# Mutating a nanobody against a Chloroflexota winged helix DNA-binding protein

The nanobody covers a mostly helical surface on a winged helix DNA-binding protein from a Chloroflexota bacterium. This surface includes a short loop following a helix, a basic patch formed by an arginine and a lysine, and a hydrophobic patch bordered by glutamates. All structures and binding outcomes here are computed predictions, and none has been measured experimentally.

Target sequence: MPPTAFWNWVMIRHIQNAMWKVTDRVAGQWGLSASQYITLFMICSARQPVKQADLVPWLFQEQNTVSGLVTRMEDKGLIRRERSRADRRQVIIQPTEIGRELAQQAYESIRDISVDFLSSISSEEHAQLKEILSKLRAKALRYLDIAPEAIDALVWKDRE

Starting nanobody: QVQLQESGGGLVQPGGSLRLSCAASGDGFENYIMGWYRQAPGHQRELVAVKFVDGTATYTESVKGRFTISRDNARKMVYLQMNSLKPEDTAVYYCNADRITRAGGRSIELDYWGQGTQVTVSS

Here is the predicted structure of the unmutated complex.
Amino acid sequence: MPPTAFWNWVMIRHIQNAMWKVTDRVAGQWGLSASQYITLFMICSARQPVKQADLVPWLFQEQNTVSGLVTRMEDKGLIRRERSRADRRQVIIQPTEIGRELAQQAYESIRDISVDFLSSISSEEHAQLKEILSKLRAKALRYLDIAPEAIDALVWKDRE
Amino acid sequence: QVQLQESGGGLVQPGGSLRLSCAASGDGFENYIMGWYRQAPGHQRELVAVKFVDGTATYTESVKGRFTISRDNARKMVYLQMNSLKPEDTAVYYCNADRITRAGGRSIELDYWGQGTQVTVSS
Repeated sequence: MPPTAFWNWVMIRHIQNAMWKVTDRVAGQWGLSASQYITLFMICSARQPVKQADLVPWLFQEQNTVSGLVTRMEDKGLIRRERSRADRRQVIIQPTEIGRELAQQAYESIRDISVDFLSSISSEEHAQLKEILSKLRAKALRYLDIAPEAIDALVWKDRE
Repeated sequence: QVQLQESGGGLVQPGGSLRLSCAASGDGFENYIMGWYRQAPGHQRELVAVKFVDGTATYTESVKGRFTISRDNARKMVYLQMNSLKPEDTAVYYCNADRITRAGGRSIELDYWGQGTQVTVSS
């Protein structure tokens, strides 16, 4: 493996870990863990009702872990769960009024930090990075047998 | 580690007012996000109001302008002033203390509840 390729792989892990910790600290000011924030943000951003099962590939977590997370968020009054009328095996998740408001407040704080962080590189560098990351993500998803549609349909639309 | 006791519920006519109190005991009250939840018979418990450590507050839409959450860190008290009460406000109201902290490199959520106080709004 080329030395630069190994360095890039290590850096991807470091950046993710660091920015996750930053997200956790900022979301905590609003009573949200990073996982709770990201999940709540996705539920609020979705163009159609979110099924609990959709969170499994999106969060890269096991079904039991997702179930525990969703149960905790419901206990906190951030979301509500219902069985689908069309398919009672499916659990539909919707945000509460307060959940939506907390998601917006946390999003504004995290967006400000993310914009500052991402301003470190140029628009041209962002375009190149998008191409590179798309290749690596596609391969990682293949190792997990996750169809990109399972993730992209929920969140990868432009926000504002 | 935190114990919570609600009081101040009761029967009131529509348009009336009540003030709920939540007495906290235990360590670190000032570090908790304090909330009021309510649960009507046959309904899921809902978050009504939240008071953050920095003093900001958030409310569910149906109570905005009518309810006010406040806290007194010196007395370890949280209050919910409820004005212009409506029959749909009838519920058991619960005080909650919540805090996310870190131990061993991971987030841990500490969560404590009172036993509830009944609020009934009827003619």

At the outset, the binder's CDR3 meets the target's Gly31–Ser33 loop and its basic pair, Arg72 and Lys76. CDR2 and nearby framework residues cover target Trp30, Ile98 and Leu102. Each mutant is made from, and compared with, the best design so far, called the template.

## 1. I100A

I100A, in CDR3, is predicted to bind far worse. In the template, binder Ile100 rests against target Gly31, Leu32 and Ser33, whereas the mutant cannot be placed on the target with confidence. Alanine keeps only a methyl group, which probably leaves too little side chain to cover this loop. Ile100 stays.

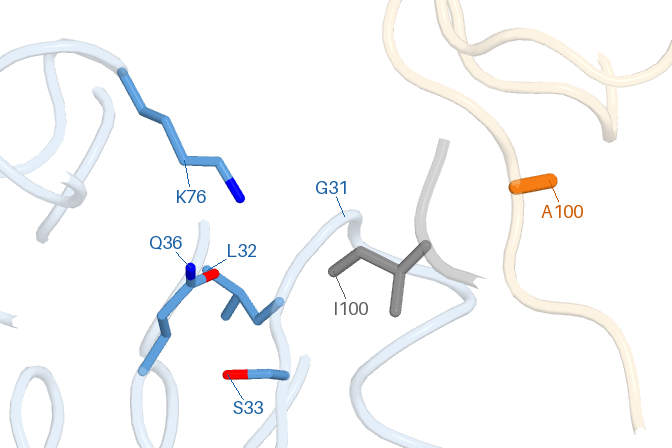
I100A overlaid on the template's pose, with the old side chain in gray, the new one in orange, and target residues including Gly31, Leu32 and Ser33 in blue. These views use one predicted model apiece and draw its polar contacts as dashes; the text follows the consensus of the predictions, so the two can differ.

## 2. D98E

With D98E in CDR3, predicted affinity is lower. Binder Asp98 forms salt bridges with target Arg72 and Lys76, and the glutamate version has no reliable pose. Since the charge is preserved, the extra methylene may put the carboxylate where it fits poorly. The template is unchanged.

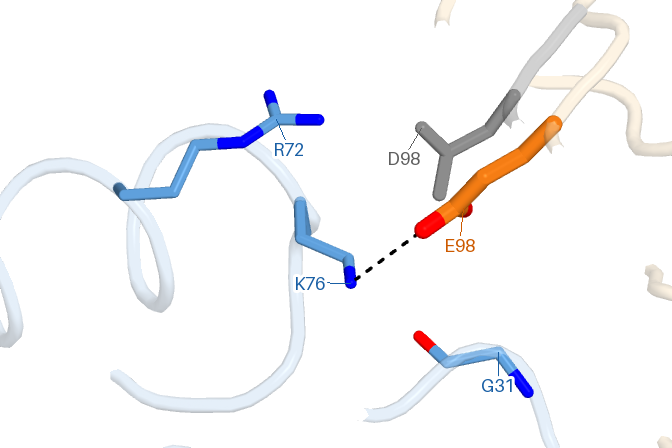
D98E beside target Gly31, Arg72 and Lys76.

## 3. F52W

The CDR2 mutation F52W is predicted to destabilize the complex severely. Binder Phe52 lies against target Trp30 and Leu102, but with tryptophan the model finds no convincing arrangement. A larger aromatic group can bury more surface only if there is room, and the indole may be too bulky here. The mutation is dropped.

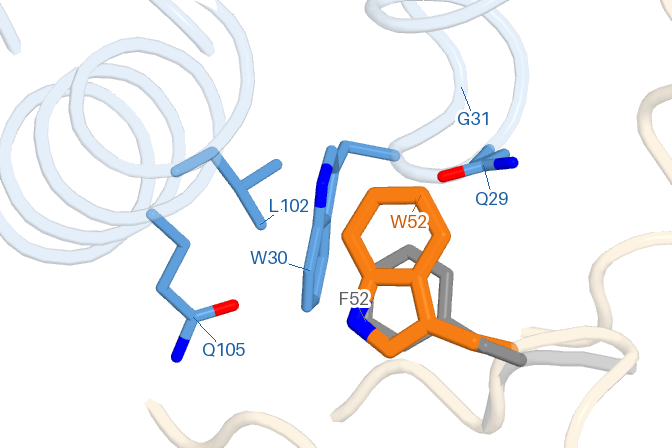
F52W superimposed on the template's pose, near target Trp30, Leu102 and Gln105.

## 4. R102Y

R102Y, in CDR3, leaves predicted affinity about the same. Binder Arg102 only grazes target Lys21 and Asp24, while tyrosine settles against them. The closer contact brings no clear benefit, perhaps because it is offset by losing a positive charge near the aspartate. The template keeps arginine.

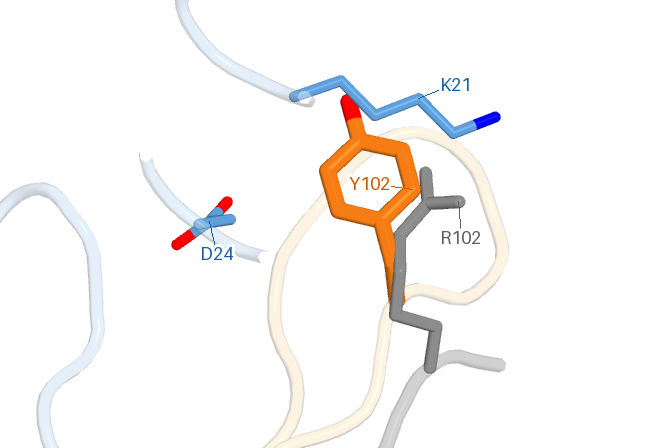
R102Y next to target Lys21 and Asp24.

## 5. E109L

The CDR3 mutant E109L is much less likely to bind, by the model. Binder Glu109 hydrogen bonds to target Gln36 and lies along Arg72 and Lys76, forming salt bridges with them. Leucine can supply neither the charge nor the hydrogen bond, which plausibly explains why no dependable pose emerges. Glu109 is retained.

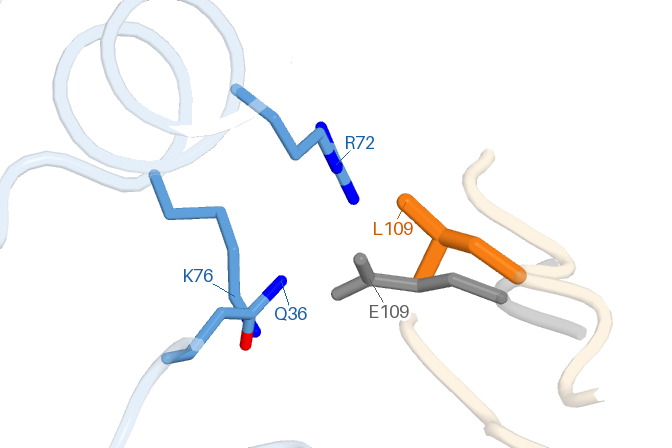
E109L laid onto the template's pose, with target Gln36, Arg72 and Lys76.

## 6. F52Y

F52Y is expected to give a weaker binder. The template's phenylalanine contacts target Trp30 and Leu102, while the tyrosine mutant's placement is uncertain. The only addition is a hydroxyl at the ring's tip, which may crowd the site or be costly to bury. The mutation is not kept.

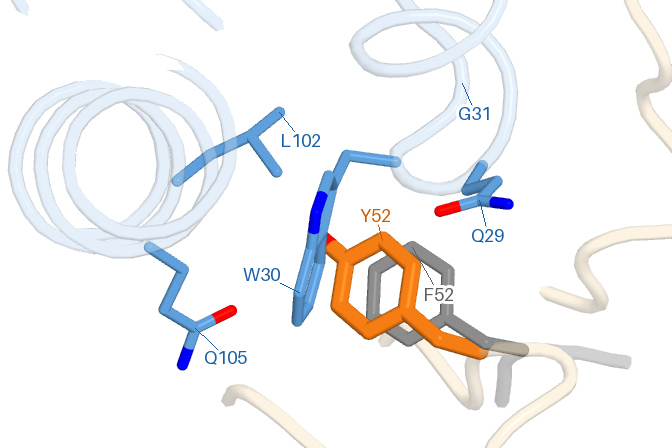
F52Y among target Trp30, Leu102 and Gln105.

## 7. I100Q

I100Q is predicted to bind worse. Isoleucine's packing on the target's Gly31–Ser33 loop gives way to a poorly defined complex. Glutamine has enough length but ends in a polar amide. Its penalty is milder than alanine's, suggesting that bulk helps here and nonpolar bulk helps more. Isoleucine remains.

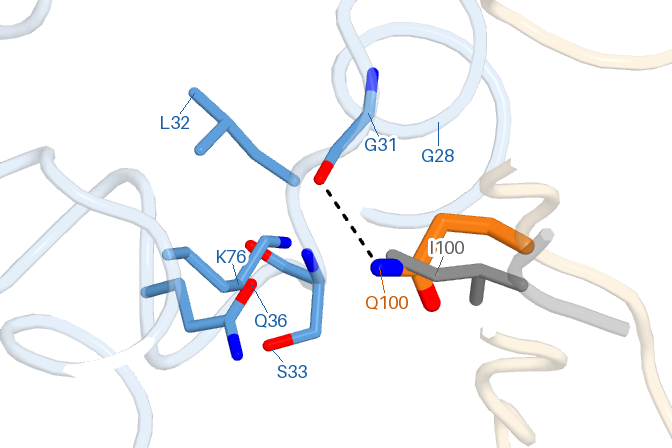
I100Q with target Gly31, Leu32, Ser33 and Gln36.

## 8. I100V

Predicted affinity is far lower for I100V. Valine is branched and hydrophobic like isoleucine, yet the model no longer seats the binder confidently against the target loop. As with alanine, insufficient reach is a reasonable explanation, even though only one carbon is missing. The template stands.

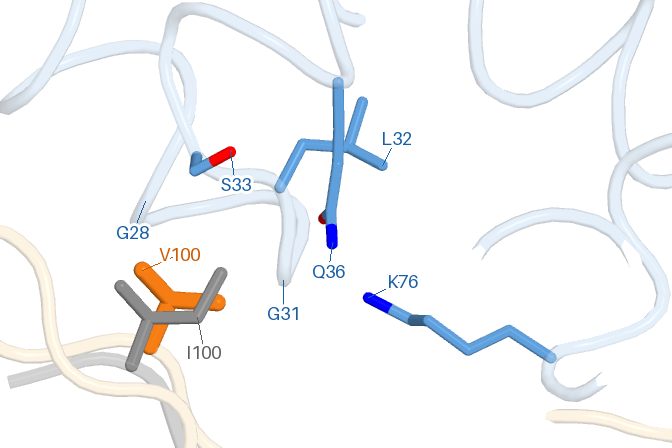
I100V alongside target Gly28, Gly31, Leu32 and Ser33.

## 9. R102K

R102K makes the nanobody less likely to bind, by the model. Binder Arg102 has only glancing contact with target Lys21 and Asp24, and lysine preserves its charge, yet the mutant lacks a trustworthy pose. The contacts do not explain this result. Arginine stays.

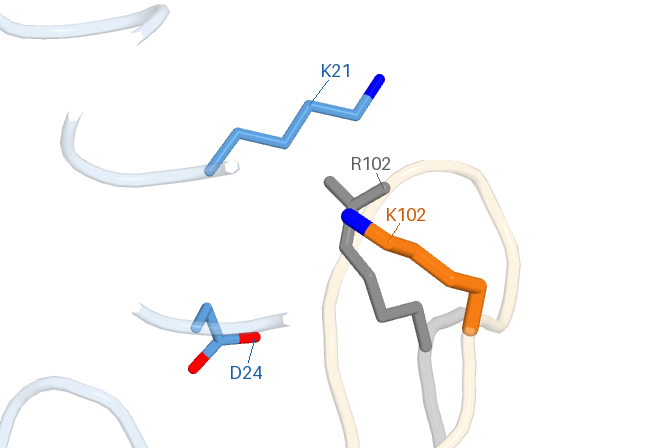
R102K near target Lys21 and Asp24.

## 10. I33V/R102S

I33V/R102S, which alters CDR1 and CDR3 together, is predicted to destabilize the complex greatly. In the template, binder Ile33 skims the target from Gly28 to Gly31, and binder Arg102 brushes Lys21 and Asp24. The double mutant cannot be positioned reliably, and the loss cannot be assigned to either mutation alone. Neither is carried forward.

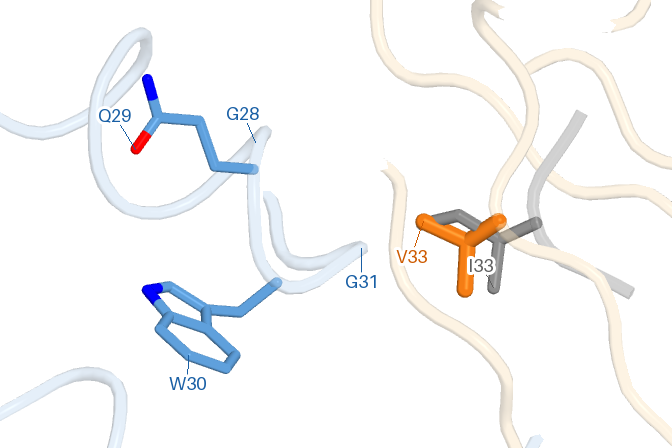
I33V with target Gly28, Gln29, Trp30 and Gly31.

## 11. S107W

The CDR3 mutant S107W is expected to be a much weaker binder. Binder Ser107 hydrogen bonds to target Asp24, whereas tryptophan leaves the binding mode unresolved. Losing the hydroxyl, forcing a large ring into a small residue's place, or both could be responsible. Serine is kept.

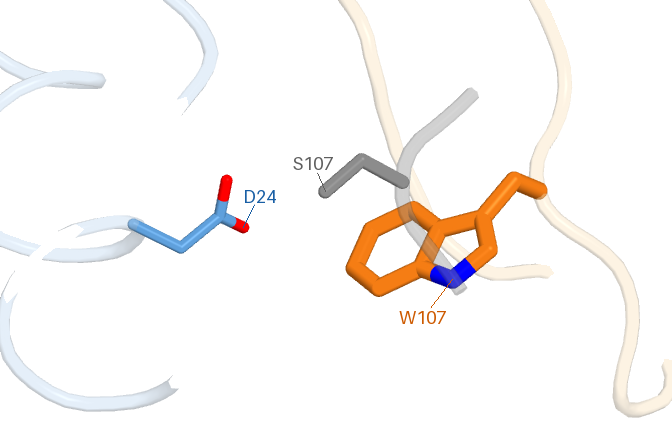
S107W overlaid on the template's pose, beside target Asp24.

## 12. I100F

I100F is predicted to bind about as well as the template. Phenylalanine covers target Gly31, Leu32 and Ser33 as isoleucine does, although binder Glu109 loses its hydrogen bond to target Gln36. This fits the idea that the loop needs a sizeable hydrophobic partner and tolerates different shapes. With no clear gain, Ile100 stays.

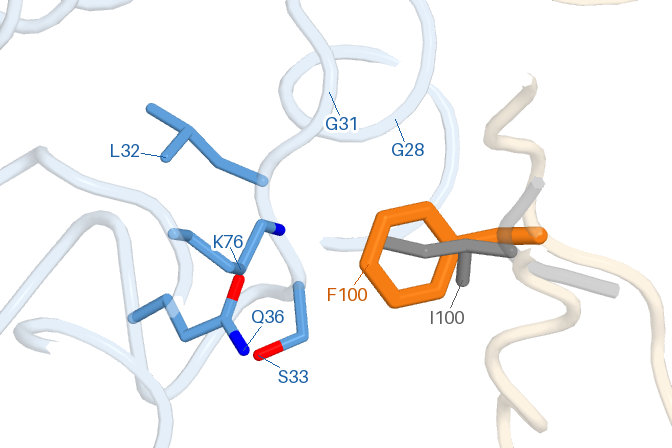
I100F with target Gly31, Leu32, Ser33 and Gln36.

## 13. G28N/F52N

G28N/F52N is predicted to bind better. Binder position 28, in CDR1, makes no persistent target contact as either glycine or asparagine. In CDR2, Asn52 still touches target Trp30 but gives up phenylalanine's contact with Leu102, and binder Ile100 stops packing against target Gly31.

Lost contacts do not explain a gain. A smaller, polar residue may suit position 52, or Asn28 may influence the shape of CDR1, but this mutant cannot separate the two. It becomes the template.

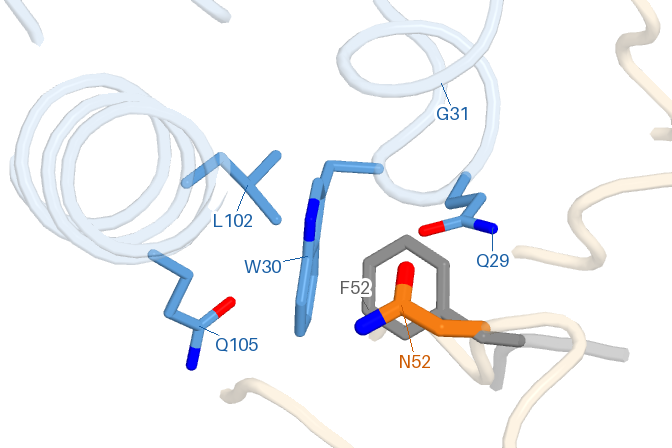
F52N near target Trp30, Leu102 and Gln105.

## 14. N52F/R102Y

N52F/R102Y has lower predicted affinity than the new template. Restoring binder Phe52 recovers the contact with target Leu102, and binder Ile100 meets target Gly31 again. At binder position 102, arginine's packing on target Lys21 in this template is exchanged for tyrosine's on Asp24.

Because R102Y alone is about neutral in the starting design, the return to phenylalanine is the likelier cause, though the changed background makes that uncertain. The template keeps Asn52 and Arg102.

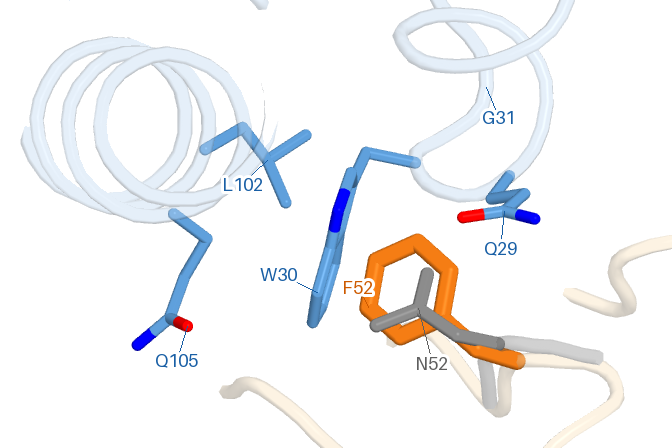
N52F beside target Trp30, Gly31 and Leu102.

## 15. D98L

D98L is predicted to stabilize the complex. Binder Asp98's salt bridges to target Arg72 and Lys76 are replaced by leucine packing against target Gly31. Nearby, binder Ile33 gains contact with target Trp30, and binder Ile100 with target Gly28 and Gly31.

Burying a carboxylate carries a desolvation cost, and binder Glu109 and Asp111 may already satisfy the basic patch. Leucine plausibly lets the binder sit closer to the target loop, where glycine leaves the backbone accessible. Glutamate, tried earlier, would keep that cost while adding bulk. D98L joins the template.

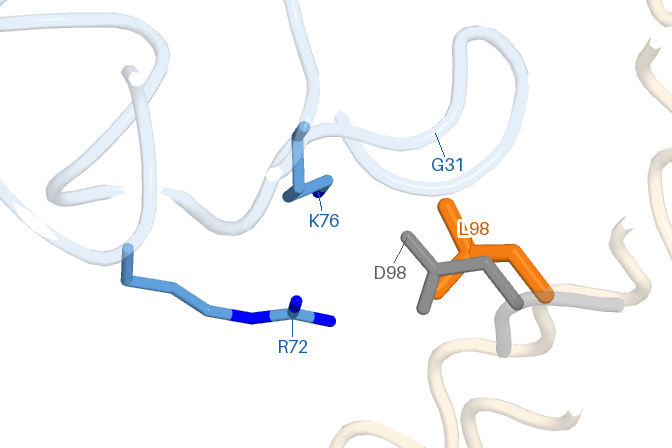
D98L with target Gly31, Arg72 and Lys76.

## 16. N52Y

With N52Y, the nanobody is far less likely to bind, by the model. Binder Asn52 rests on target Trp30, but the mutant adopts a different pose, in which tyrosine only brushes target Lys76, Leu78, Ile98 and Leu102. Together with the earlier aromatic mutants, this suggests limited room beside Trp30. Asn52 remains.

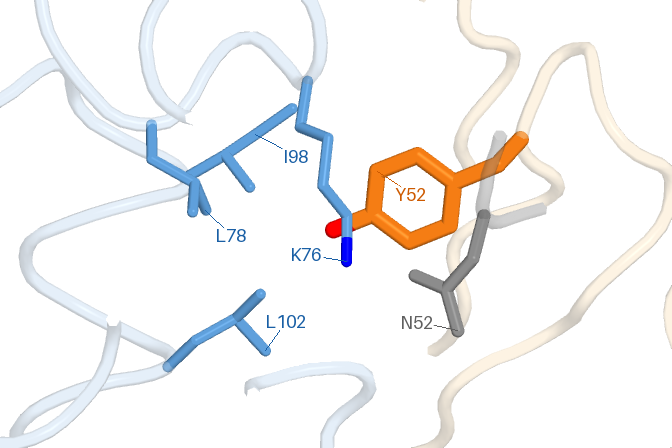
N52Y with the template laid onto the mutant's pose, showing target Lys76, Leu78, Ile98 and Leu102.

## 17. I33V

I33V on its own is expected to give a stronger binder. Valine keeps isoleucine's contact with target Trp30 and adds Gly31, while binder Val53 gains a backbone-to-backbone hydrogen bond with target Gln29. Framework hydrogen bonds from binder Gln44, Arg45 and Glu61 to target Glu74, Asp75 and Glu97, respectively, are lost.

The shorter side chain may let CDR1 and CDR2 approach more closely. The contrast with I33V/R102S could reflect either R102S or the different template. This time I33V is carried forward.

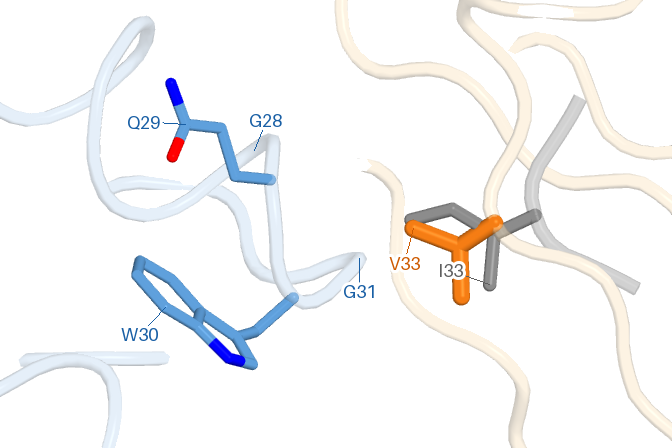
I33V alongside target Gly28, Gln29, Trp30 and Gly31.

## What the target wants from a binder

The best design overall is G28N/I33V/F52N/D98L. It is predicted to bind far better than the starting nanobody, with moderate confidence in the modelled interface.

Final sequence: QVQLQESGGGLVQPGGSLRLSCAASGDNFENYVMGWYRQAPGHQRELVAVKNVDGTATYTESVKGRFTISRDNARKMVYLQMNSLKPEDTAVYYCNALRITRAGGRSIELDYWGQGTQVTVSS

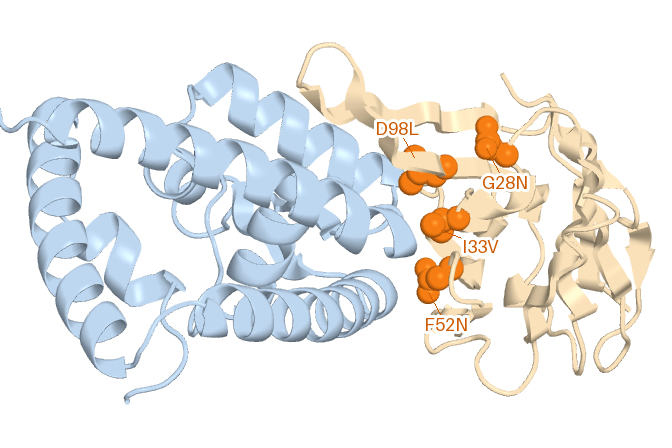
The whole final complex, with the target in pale blue, the binder in pale orange, and side chains that differ from the start as orange spheres.

The predictions favor closely fitted hydrophobic side chains over the target's Gly28–Leu32 stretch. On the binder, that means leucine at 98, valine at 33 in the final background, and a large nonpolar residue at 100, where isoleucine and phenylalanine perform similarly. At binder position 52 they favor compact asparagine, which in the final model touches target Trp30 and hydrogen bonds to Gln105, although its gain is never isolated from that of G28N.

Around this center, the predictions favor matching polar groups. Binder Glu109 pairs with target Arg72 and Lys76 and hydrogen bonds to Gln36, while binder Ser107 and Arg102 engage target Asp24. Other contacts in the final model are untested by mutation: binder Asp111 and Lys64 form salt bridges with target Arg72 and Glu101, respectively, binder Tyr37 holds target Lys76, and binder Leu47, Thr58 and Thr60 cover target Ile98.

The changes to avoid, by the model, are short or polar side chains at binder position 100, tyrosine or tryptophan at 52, glutamate at 98, lysine at 102, tryptophan at 107, and leucine in place of Glu109. Acidic residues are not equally useful against the basic patch: the predictions favor keeping the charge at 109 and trading the one at 98 for hydrophobic packing.